Biochemist: The target is an acetyltransferase, a ribosomal protein N-acetylase from Alphaproteobacteria.

Target sequence: MGVKIETSRLTLRPWADQDIEQLSRGLNDLELAKWLAFVPHPYSMSHAQNWVKRCQEISSTTDRPIAYEFAIELKPERTVIGGVSLNKIDWKLGTAGGGIWIAKPYQGRGYGREAFEAKIRFAFGALGLTKLVNGYFDGNENSWTMQHKLGYRRTGEVPARCMADGRQTIEHVTTLLRSDWKDRAD

Starting binder: MSEKEKYLKFMVEFFILELLREMSKFKIQTGGKPSPKERKKFLKKQENELKDFVDNVKEFLKQ

Computed backbone of the complex, before any changes:
């Protein structure tokens, strides 16, 4: 039923009930959540439970779903270290969005880039999408550096408010075209 | 406020912030002057997002 994506160090897979505790712990970190648009703080077990339930409802769709929501599982211990999304899928236009988060103990080891790249390959390859639109809050240079290395370009700015801390900020909008990705095979 | 009410408030806040973000992107993409075709397509997409949101709330309230 659910989509699984393997990389050298990671498995991207559907969220499941056993992930709830690791999810709630990983996102309950203001230093992480302040860079994410839609993560409340504090992030509770209830938030995690309802997120997993929502993801399971979305993945029960056997046709063209509006999103793929992946837990990022680290091999071989199968620890859930983050999440990566492909969302707001427009199957007619071939477009999608979606972000990523890595829990603090696992940051700085290239896992975010590895997972995000795997999502891009899935979107452009298996799903046949043609354009990915993402973003990052002003000051989140790590996210920009990762996106830039993967071929994203800044294509606009929008006002934003961080859900976790109420901060008014700017979101830099970024875009990756499949035509640019094909030239970057591996 | 109960935990259920707190989560419902989160669901509503999430939807509103996401809608405002999408409206801002649309304004930038069209220079504030969308064609009738662009406007119709954008509104249809938002209608679908609203429908999904309402379904989410209904499912949550059944718990």
């Amino acid at each position: 039923m659910g989509v699984k994506i393997e990389t050298s160090r990671l498995t991207l897979r559907p969220w499941a009930d056993q992930d709830i505790e690791q999810l709630s712990r990983g996102l309950n970190d203001l230093e992480l959540a302040k860079w994410l648009a839609f993560v409340p703080h504090p992030y509770s077990m209830s938030h995690a439970q309802n997120w997993v339930k929502r993801c399971q409802e979305i993945s029960s769709t056997t046709d063209r779903p509006i999103a793929y929501e992946f837990a990022i599982e680290l091999k071989p211990e199968r620890t859930v270290i983050g999440g990566v999304s492909l969302n707001k899928i427009d199957w007619k236009l071939g477009t999608a969005g979606g972000g990523i988060w890595i829990a603090k103990p696992y940051q700085g080891r290239g896992y975010g880039r590895e997972a995000f790249e795997a999502k891009i390959r899935f979107a452009f390859g298996a799903l046949g999408l043609t354009k990915l639109v993402n973003g990052y809050f002003d000051g989140n240079e790590n996210s920009w550096t990762m996106q830039h290395k993967l071929g994203y370009r800044r294509t606009g700015e929008v006002p934003a408010r961080c859900m976790a801390d109420g901060r008014q900020t700017i979101e830099h909008v970024t875009t990756l075209l499949r035509s640019d990705w094909k030239d970057r095979a591996d | 406020m109960s935990e259920k009410e707190k989560y419902l408030k989160f669901m509503v806040e999430f939807f509103i912030l996401e809608l405002l973000r999408e409206m801002s992107k649309f304004k930038i993409q069209t220079g504030g002057k969308p064609s009738p075709k662009e406007r119709k397509k954008f509104l249809k997409k938002q209608e679908n997002e609203l429908k999904d949101f309402v379904d989410n709330v209904k499912e949550f309230l059944k718990q």

Structural biologist: All structures and changes in binding discussed here are computed, and none has been checked by experiment.

Biochemist: What does changing the binder's phenylalanine 14 to lysine do, in its first helix?

Structural biologist: Predicted affinity is much higher. The starting binder has no reliable placement, whereas now Lys14 rests against the target's Phe38 and Met163. Lysine's long hydrocarbon stem may cover these greasy side chains while its charged tip stays in water, though there are no earlier contacts to compare. This becomes the working design.

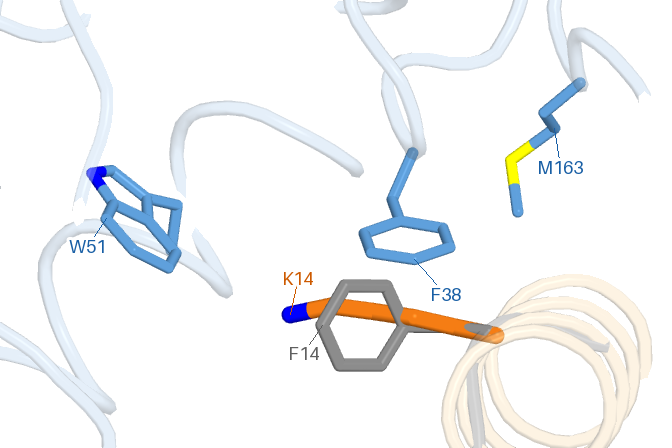
Phenylalanine 14 to lysine, with the old side chain gray, the new one orange, and the target's Phe38, Trp51 and Met163 blue. Here and below, any dashes link polar atoms that lie close in one sampled model; the text counts only contacts that most of the models share.

Biochemist: And glutamate 22 to proline, in the same helix?

Structural biologist: Computed binding goes down sharply. Glu22 only grazes the target's Lys88, yet with proline the binder loses its defined placement. Proline lacks a backbone amide hydrogen and probably disrupts the helix. Glu22 stays.

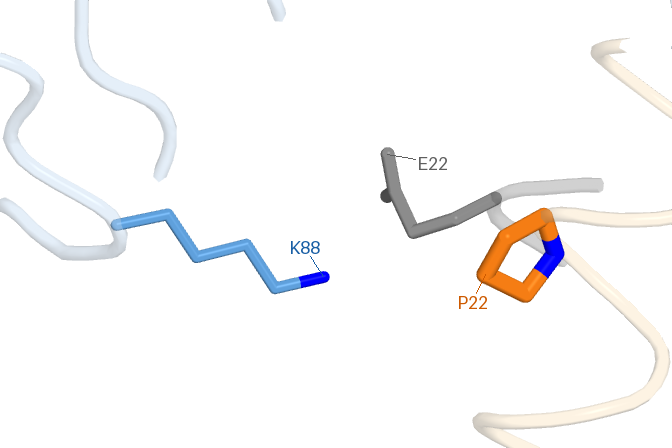
Glutamate 22 to proline, shown with the target's Lys88.

Biochemist: What about glutamate 13 to threonine, also in that helix?

Structural biologist: That is a poorer predicted binder, so the edit is dropped. Glu13 forms a salt bridge with the target's Arg161 and leans on Met163. Threonine loses the bridge and hardly reaches the methionine. It may be too short, and its branched side chain is also less comfortable in a helix.

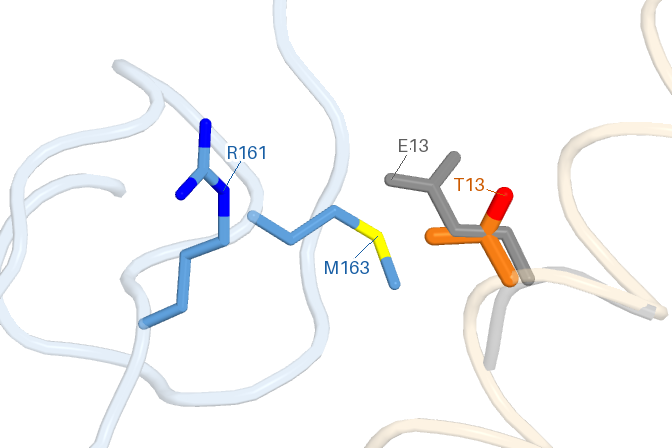
Glutamate 13 to threonine, with the target's Arg161 and Met163.

Biochemist: One turn along, how does leucine 17 to glutamate fare?

Structural biologist: It is predicted to bind much worse. Leu17 sits against the target's Phe38 and Met163. Glutamate gives up both to pair with Arg161, while the binder's Glu13 loses its contacts with Arg161 and Met163. The new salt bridge apparently cannot repay the lost hydrophobic packing, and we keep leucine.

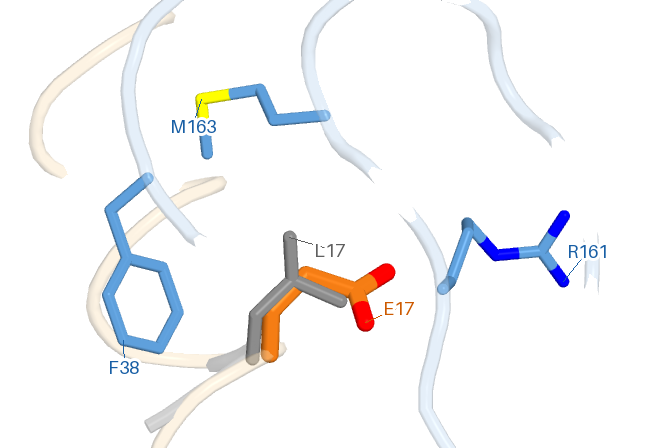
Leucine 17 to glutamate, with the target's Phe38, Arg161 and Met163.

Biochemist: In the second helix, what comes of lysine 41 to tyrosine?

Structural biologist: Computed binding goes up. Lys41 has no lasting contact, but tyrosine hydrogen-bonds to the target's Asp90 and lies against Asp90, Lys92 and Leu93. A ring with a hydroxyl seems well suited to this partly polar, partly greasy loop.

Elsewhere, the binder's Lys45 and Asp52 gain salt bridges to the target's Asp90 and Arg54, respectively, and its Ile28 meets Val173. The binder's Glu59 also no longer sits near the target's like-charged Glu57, so the benefit may be spread out. Tyr41 joins the working design.

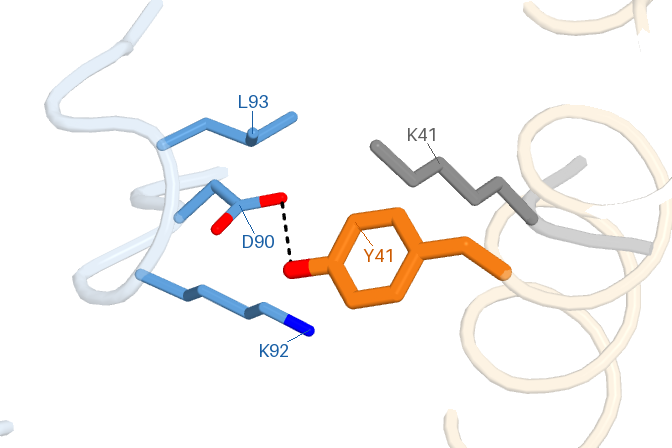
Lysine 41 to tyrosine, with the target's Asp90, Lys92 and Leu93.

Biochemist: Does lysine 51 to glutamate, further along that helix, matter?

Structural biologist: It is predicted to be neutral. Neither side chain holds on to the target, which probably explains why reversing the charge is tolerated. The binder's Glu59 returns to the vicinity of the target's Glu57 without evident cost. Lys51 remains.

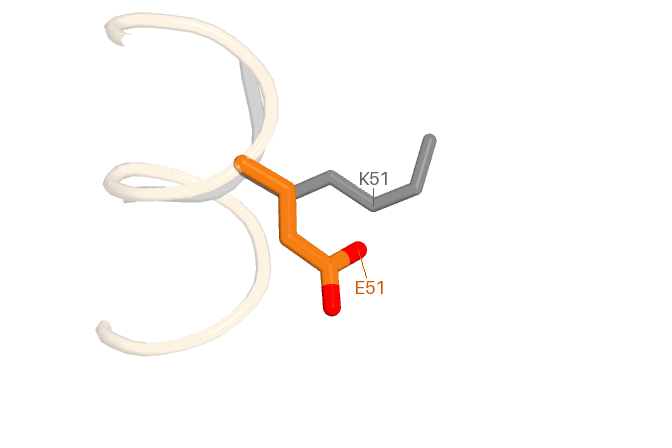
Lysine 51 to glutamate, with no target residue near enough to draw.

Biochemist: Back in the first helix, what about phenylalanine 10 to arginine?

Structural biologist: Predicted affinity is far lower. Phe10 nestles against the target's Pro40, His47 and Met163. Arginine keeps the proline and methionine contacts and hydrogen-bonds to the backbone of the target's His41, but loses His47. The binder's Glu18 and Glu59 also gain salt bridges to the target's Lys88 and Lys53. My inference is that this site prefers an aromatic ring to a flexible, charged chain. Phe10 stays.

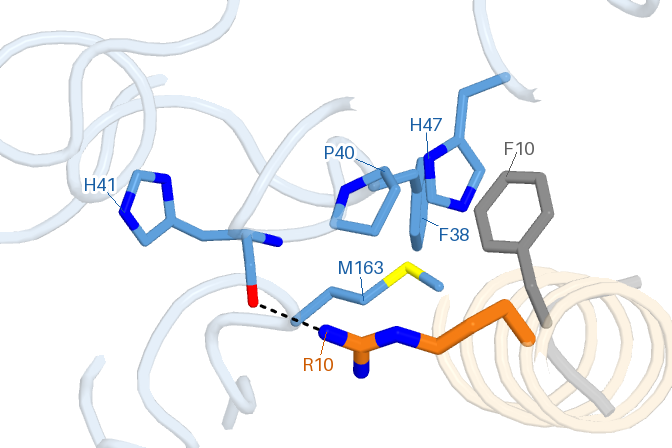
Phenylalanine 10 to arginine, with the target's Phe38, Pro40, His41, His47 and Met163.

Biochemist: And glutamate 18 to methionine, in that helix too?

Structural biologist: Computed binding hardly moves. Both side chains lie against the target's Phe38, suggesting that either stem serves, whatever the charge. The binder's Ile28 slips off the target's Val173, and the edit is not carried forward.

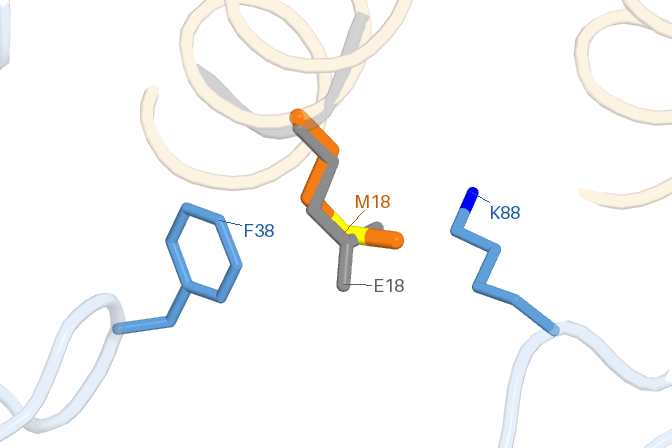
Glutamate 18 to methionine, with the target's Phe38 and Lys88.

Biochemist: What happens with lysine 45 to glutamate, in the second helix?

Structural biologist: It is predicted to be strongly deleterious. Lys45 pairs with the target's Asp90, and with glutamate the binder no longer has a dependable placement. Replacing attraction with repulsion is the likely cause. We keep lysine.

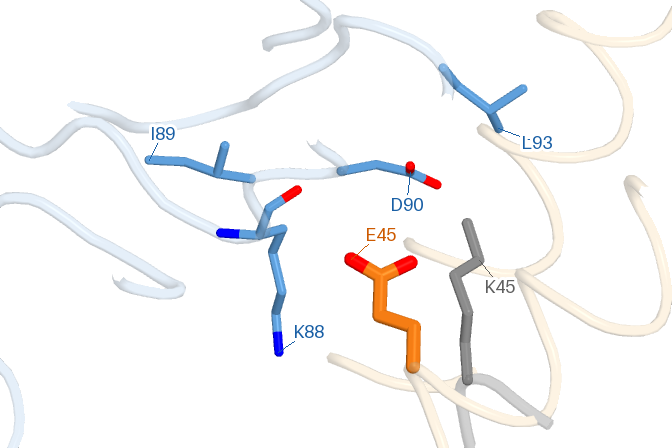
Lysine 45 to glutamate, with the target's Lys88, Ile89, Asp90 and Leu93.

Biochemist: Returning to position 10, how about phenylalanine 10 to tyrosine?

Structural biologist: Predicted affinity is about the same. Tyrosine preserves the packing against the target's Pro40, His47 and Met163, which supports the idea that the ring is what matters. The binder's Lys25 also reaches the target's Val133, with no clear benefit. Phe10 is retained.

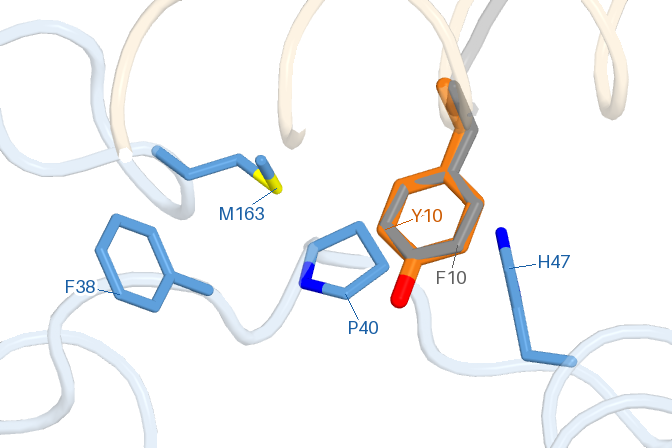
Phenylalanine 10 to tyrosine, with the target's Phe38, Pro40, His47 and Met163.

Biochemist: What does aspartate 52 to glutamate do in the second helix?

Structural biologist: It is predicted to bind equally well. Either acid forms a salt bridge with the target's Arg54, whose flexibility presumably absorbs the extra length. The working design keeps Asp52.

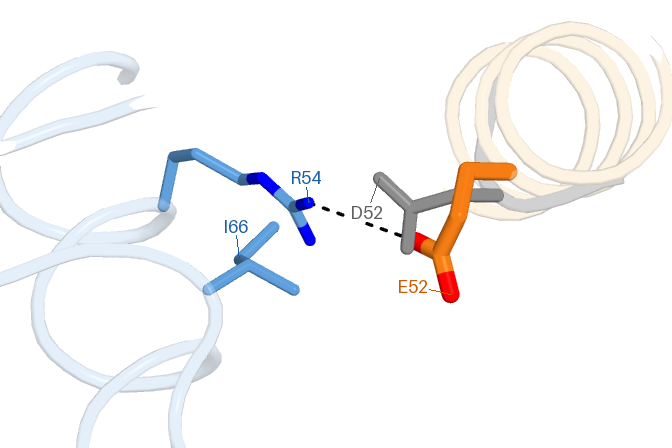
Aspartate 52 to glutamate, with the target's Arg54 and Ile66.

Biochemist: And glutamate 22 to aspartate, in the first helix?

Structural biologist: That is predicted to be neutral. Aspartate turns a glancing contact with the target's Lys88 into a salt bridge. The binder's Lys25 gains contacts with the target's Glu171 and Val173, while its Ile28 shifts from Val173 to Glu157. Why these bring no net gain is unclear, although exposed salt bridges often add little. Glu22 stays.

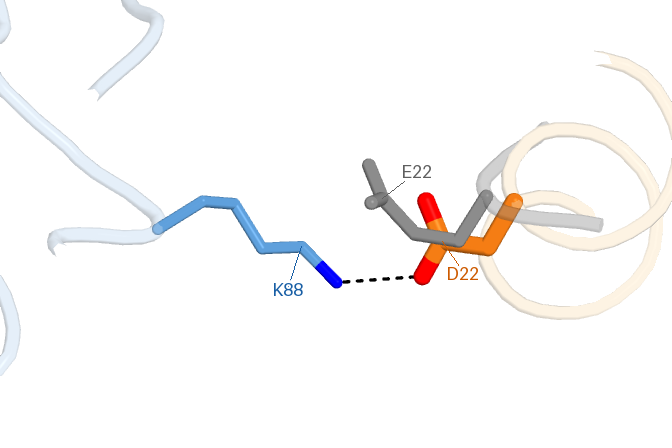
Glutamate 22 to aspartate, shown with the target's Lys88.

Biochemist: How does glutamate 13 to tyrosine compare?

Structural biologist: Computed binding is essentially unchanged, so Glu13 remains. In the current working design it rests on the target's Met163 without the earlier Arg161 bridge, and tyrosine does likewise. The binder's Asn56 loses a hydrogen bond to the target's Arg54. Taken with threonine, this suggests that reaching Met163 matters more than carrying a negative charge.

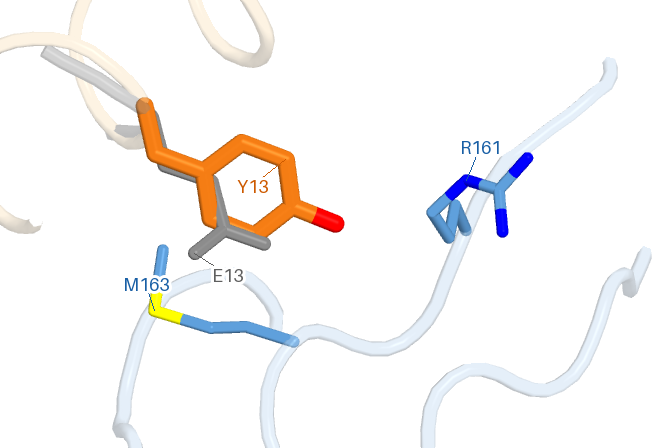
Glutamate 13 to tyrosine, with the target's Arg161 and Met163.

Biochemist: At the binder's C-terminal tip, what about glutamine 63 to glutamate?

Structural biologist: It is neither a better nor a poorer predicted binder. Gln63 brushes the target's Asn50 and Lys53, and glutamate makes a salt bridge with that lysine. A pairing on a mobile chain end is probably worth little, and the edit is set aside.

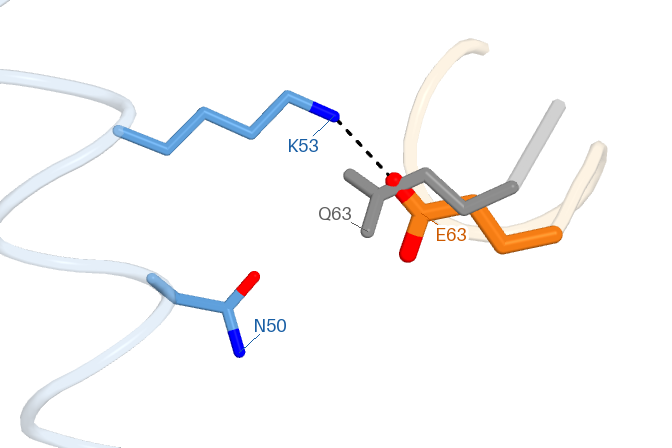
Glutamine 63 to glutamate, with the target's Asn50 and Lys53.

Biochemist: And tyrosine 7 to histidine, early in the first helix?

Structural biologist: Predicted affinity holds steady. Both rings sit against the target's His47 and Asn50, and histidine adds a hydrogen bond to Asn50. That bond may merely replace one with water. We keep Tyr7.

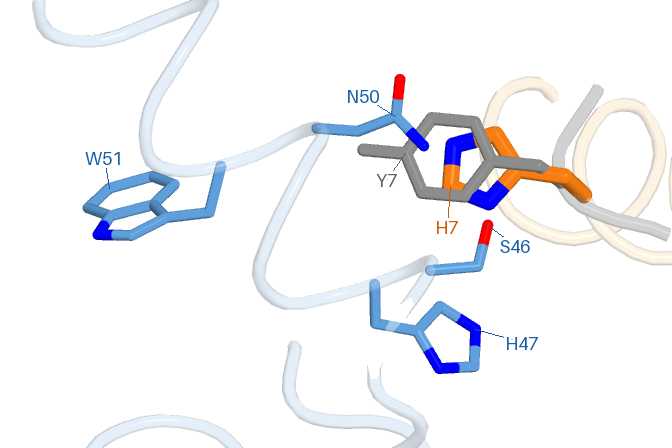
Tyrosine 7 to histidine, with the target's Ser46, His47, Asn50 and Trp51.

Biochemist: Toward the other end of that helix, what does isoleucine 28 to leucine do?

Structural biologist: It is predicted to bind better. Ile28 contacts Gly156 and Val173 on the target's strands, and leucine keeps these while also reaching Val158. Branching further from the backbone probably fits this hydrophobic surface more closely. The binder's Lys25 gains a salt bridge to the target's Glu171 too, although that also appeared in a neutral step. Leu28 enters the working design.

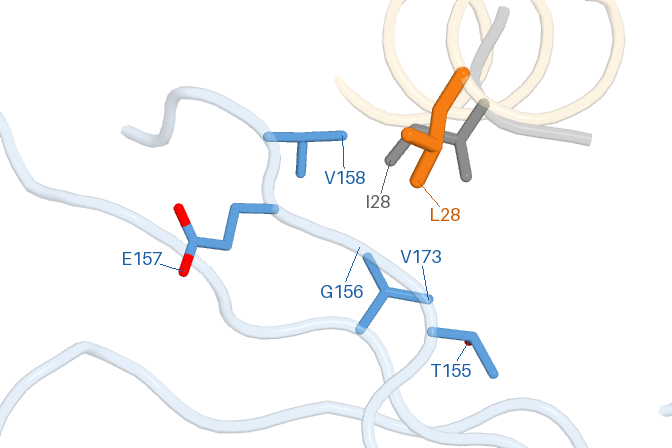
Isoleucine 28 to leucine, with the target's Thr155, Gly156, Glu157, Val158 and Val173.

Biochemist: Which design comes out best overall?

Structural biologist: The one combining phenylalanine 14 to lysine, lysine 41 to tyrosine and isoleucine 28 to leucine. Its predicted affinity is far higher than the starting binder's, and its interface is modelled with confidence.

Final binder: MSEKEKYLKFMVEKFILELLREMSKFKLQTGGKPSPKERKYFLKKQENELKDFVDNVKEFLKQ

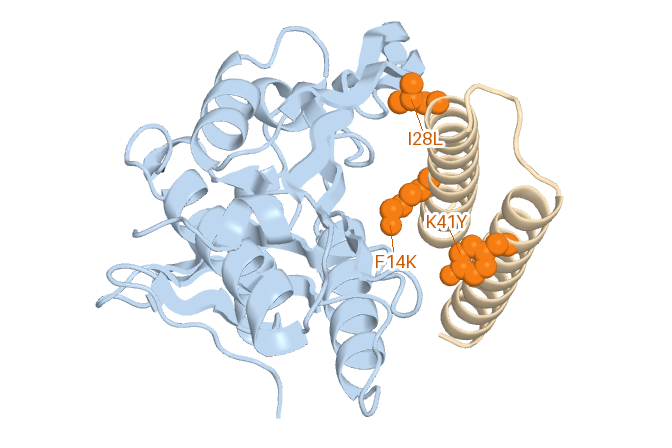
The whole final complex, with the target pale blue, the binder pale orange and the side chains that differ from the start as orange spheres.

Biochemist: So what does this target want from a binder?

Structural biologist: The predictions favor a first helix that covers the target's hydrophobic patches. That means an aromatic ring at binder position 10 against Pro40, His47 and Met163, lysine at 14 and leucine at 17 over Phe38 and Met163, and leucine at 28 against Gly156, Val158 and Val173. Position 13 seems to need enough length to reach Met163. The binder's Arg21 and Lys25 also pair with the target's Glu171, though neither is tested by an edit.

On the second helix, the predictions favor tyrosine at 41 and a positive charge at 45, both meeting the target's Asp90. Either acid serves at 52, opposite Arg54, and binder positions 7, 18, 51 and 63 tolerate the alternatives tried.

They argue against proline at 22, threonine at 13, a return to phenylalanine at 14, and an acid at 45. They also disfavor trading the hydrophobic side chains at 10 and 17 for charged ones, even when new polar contacts form.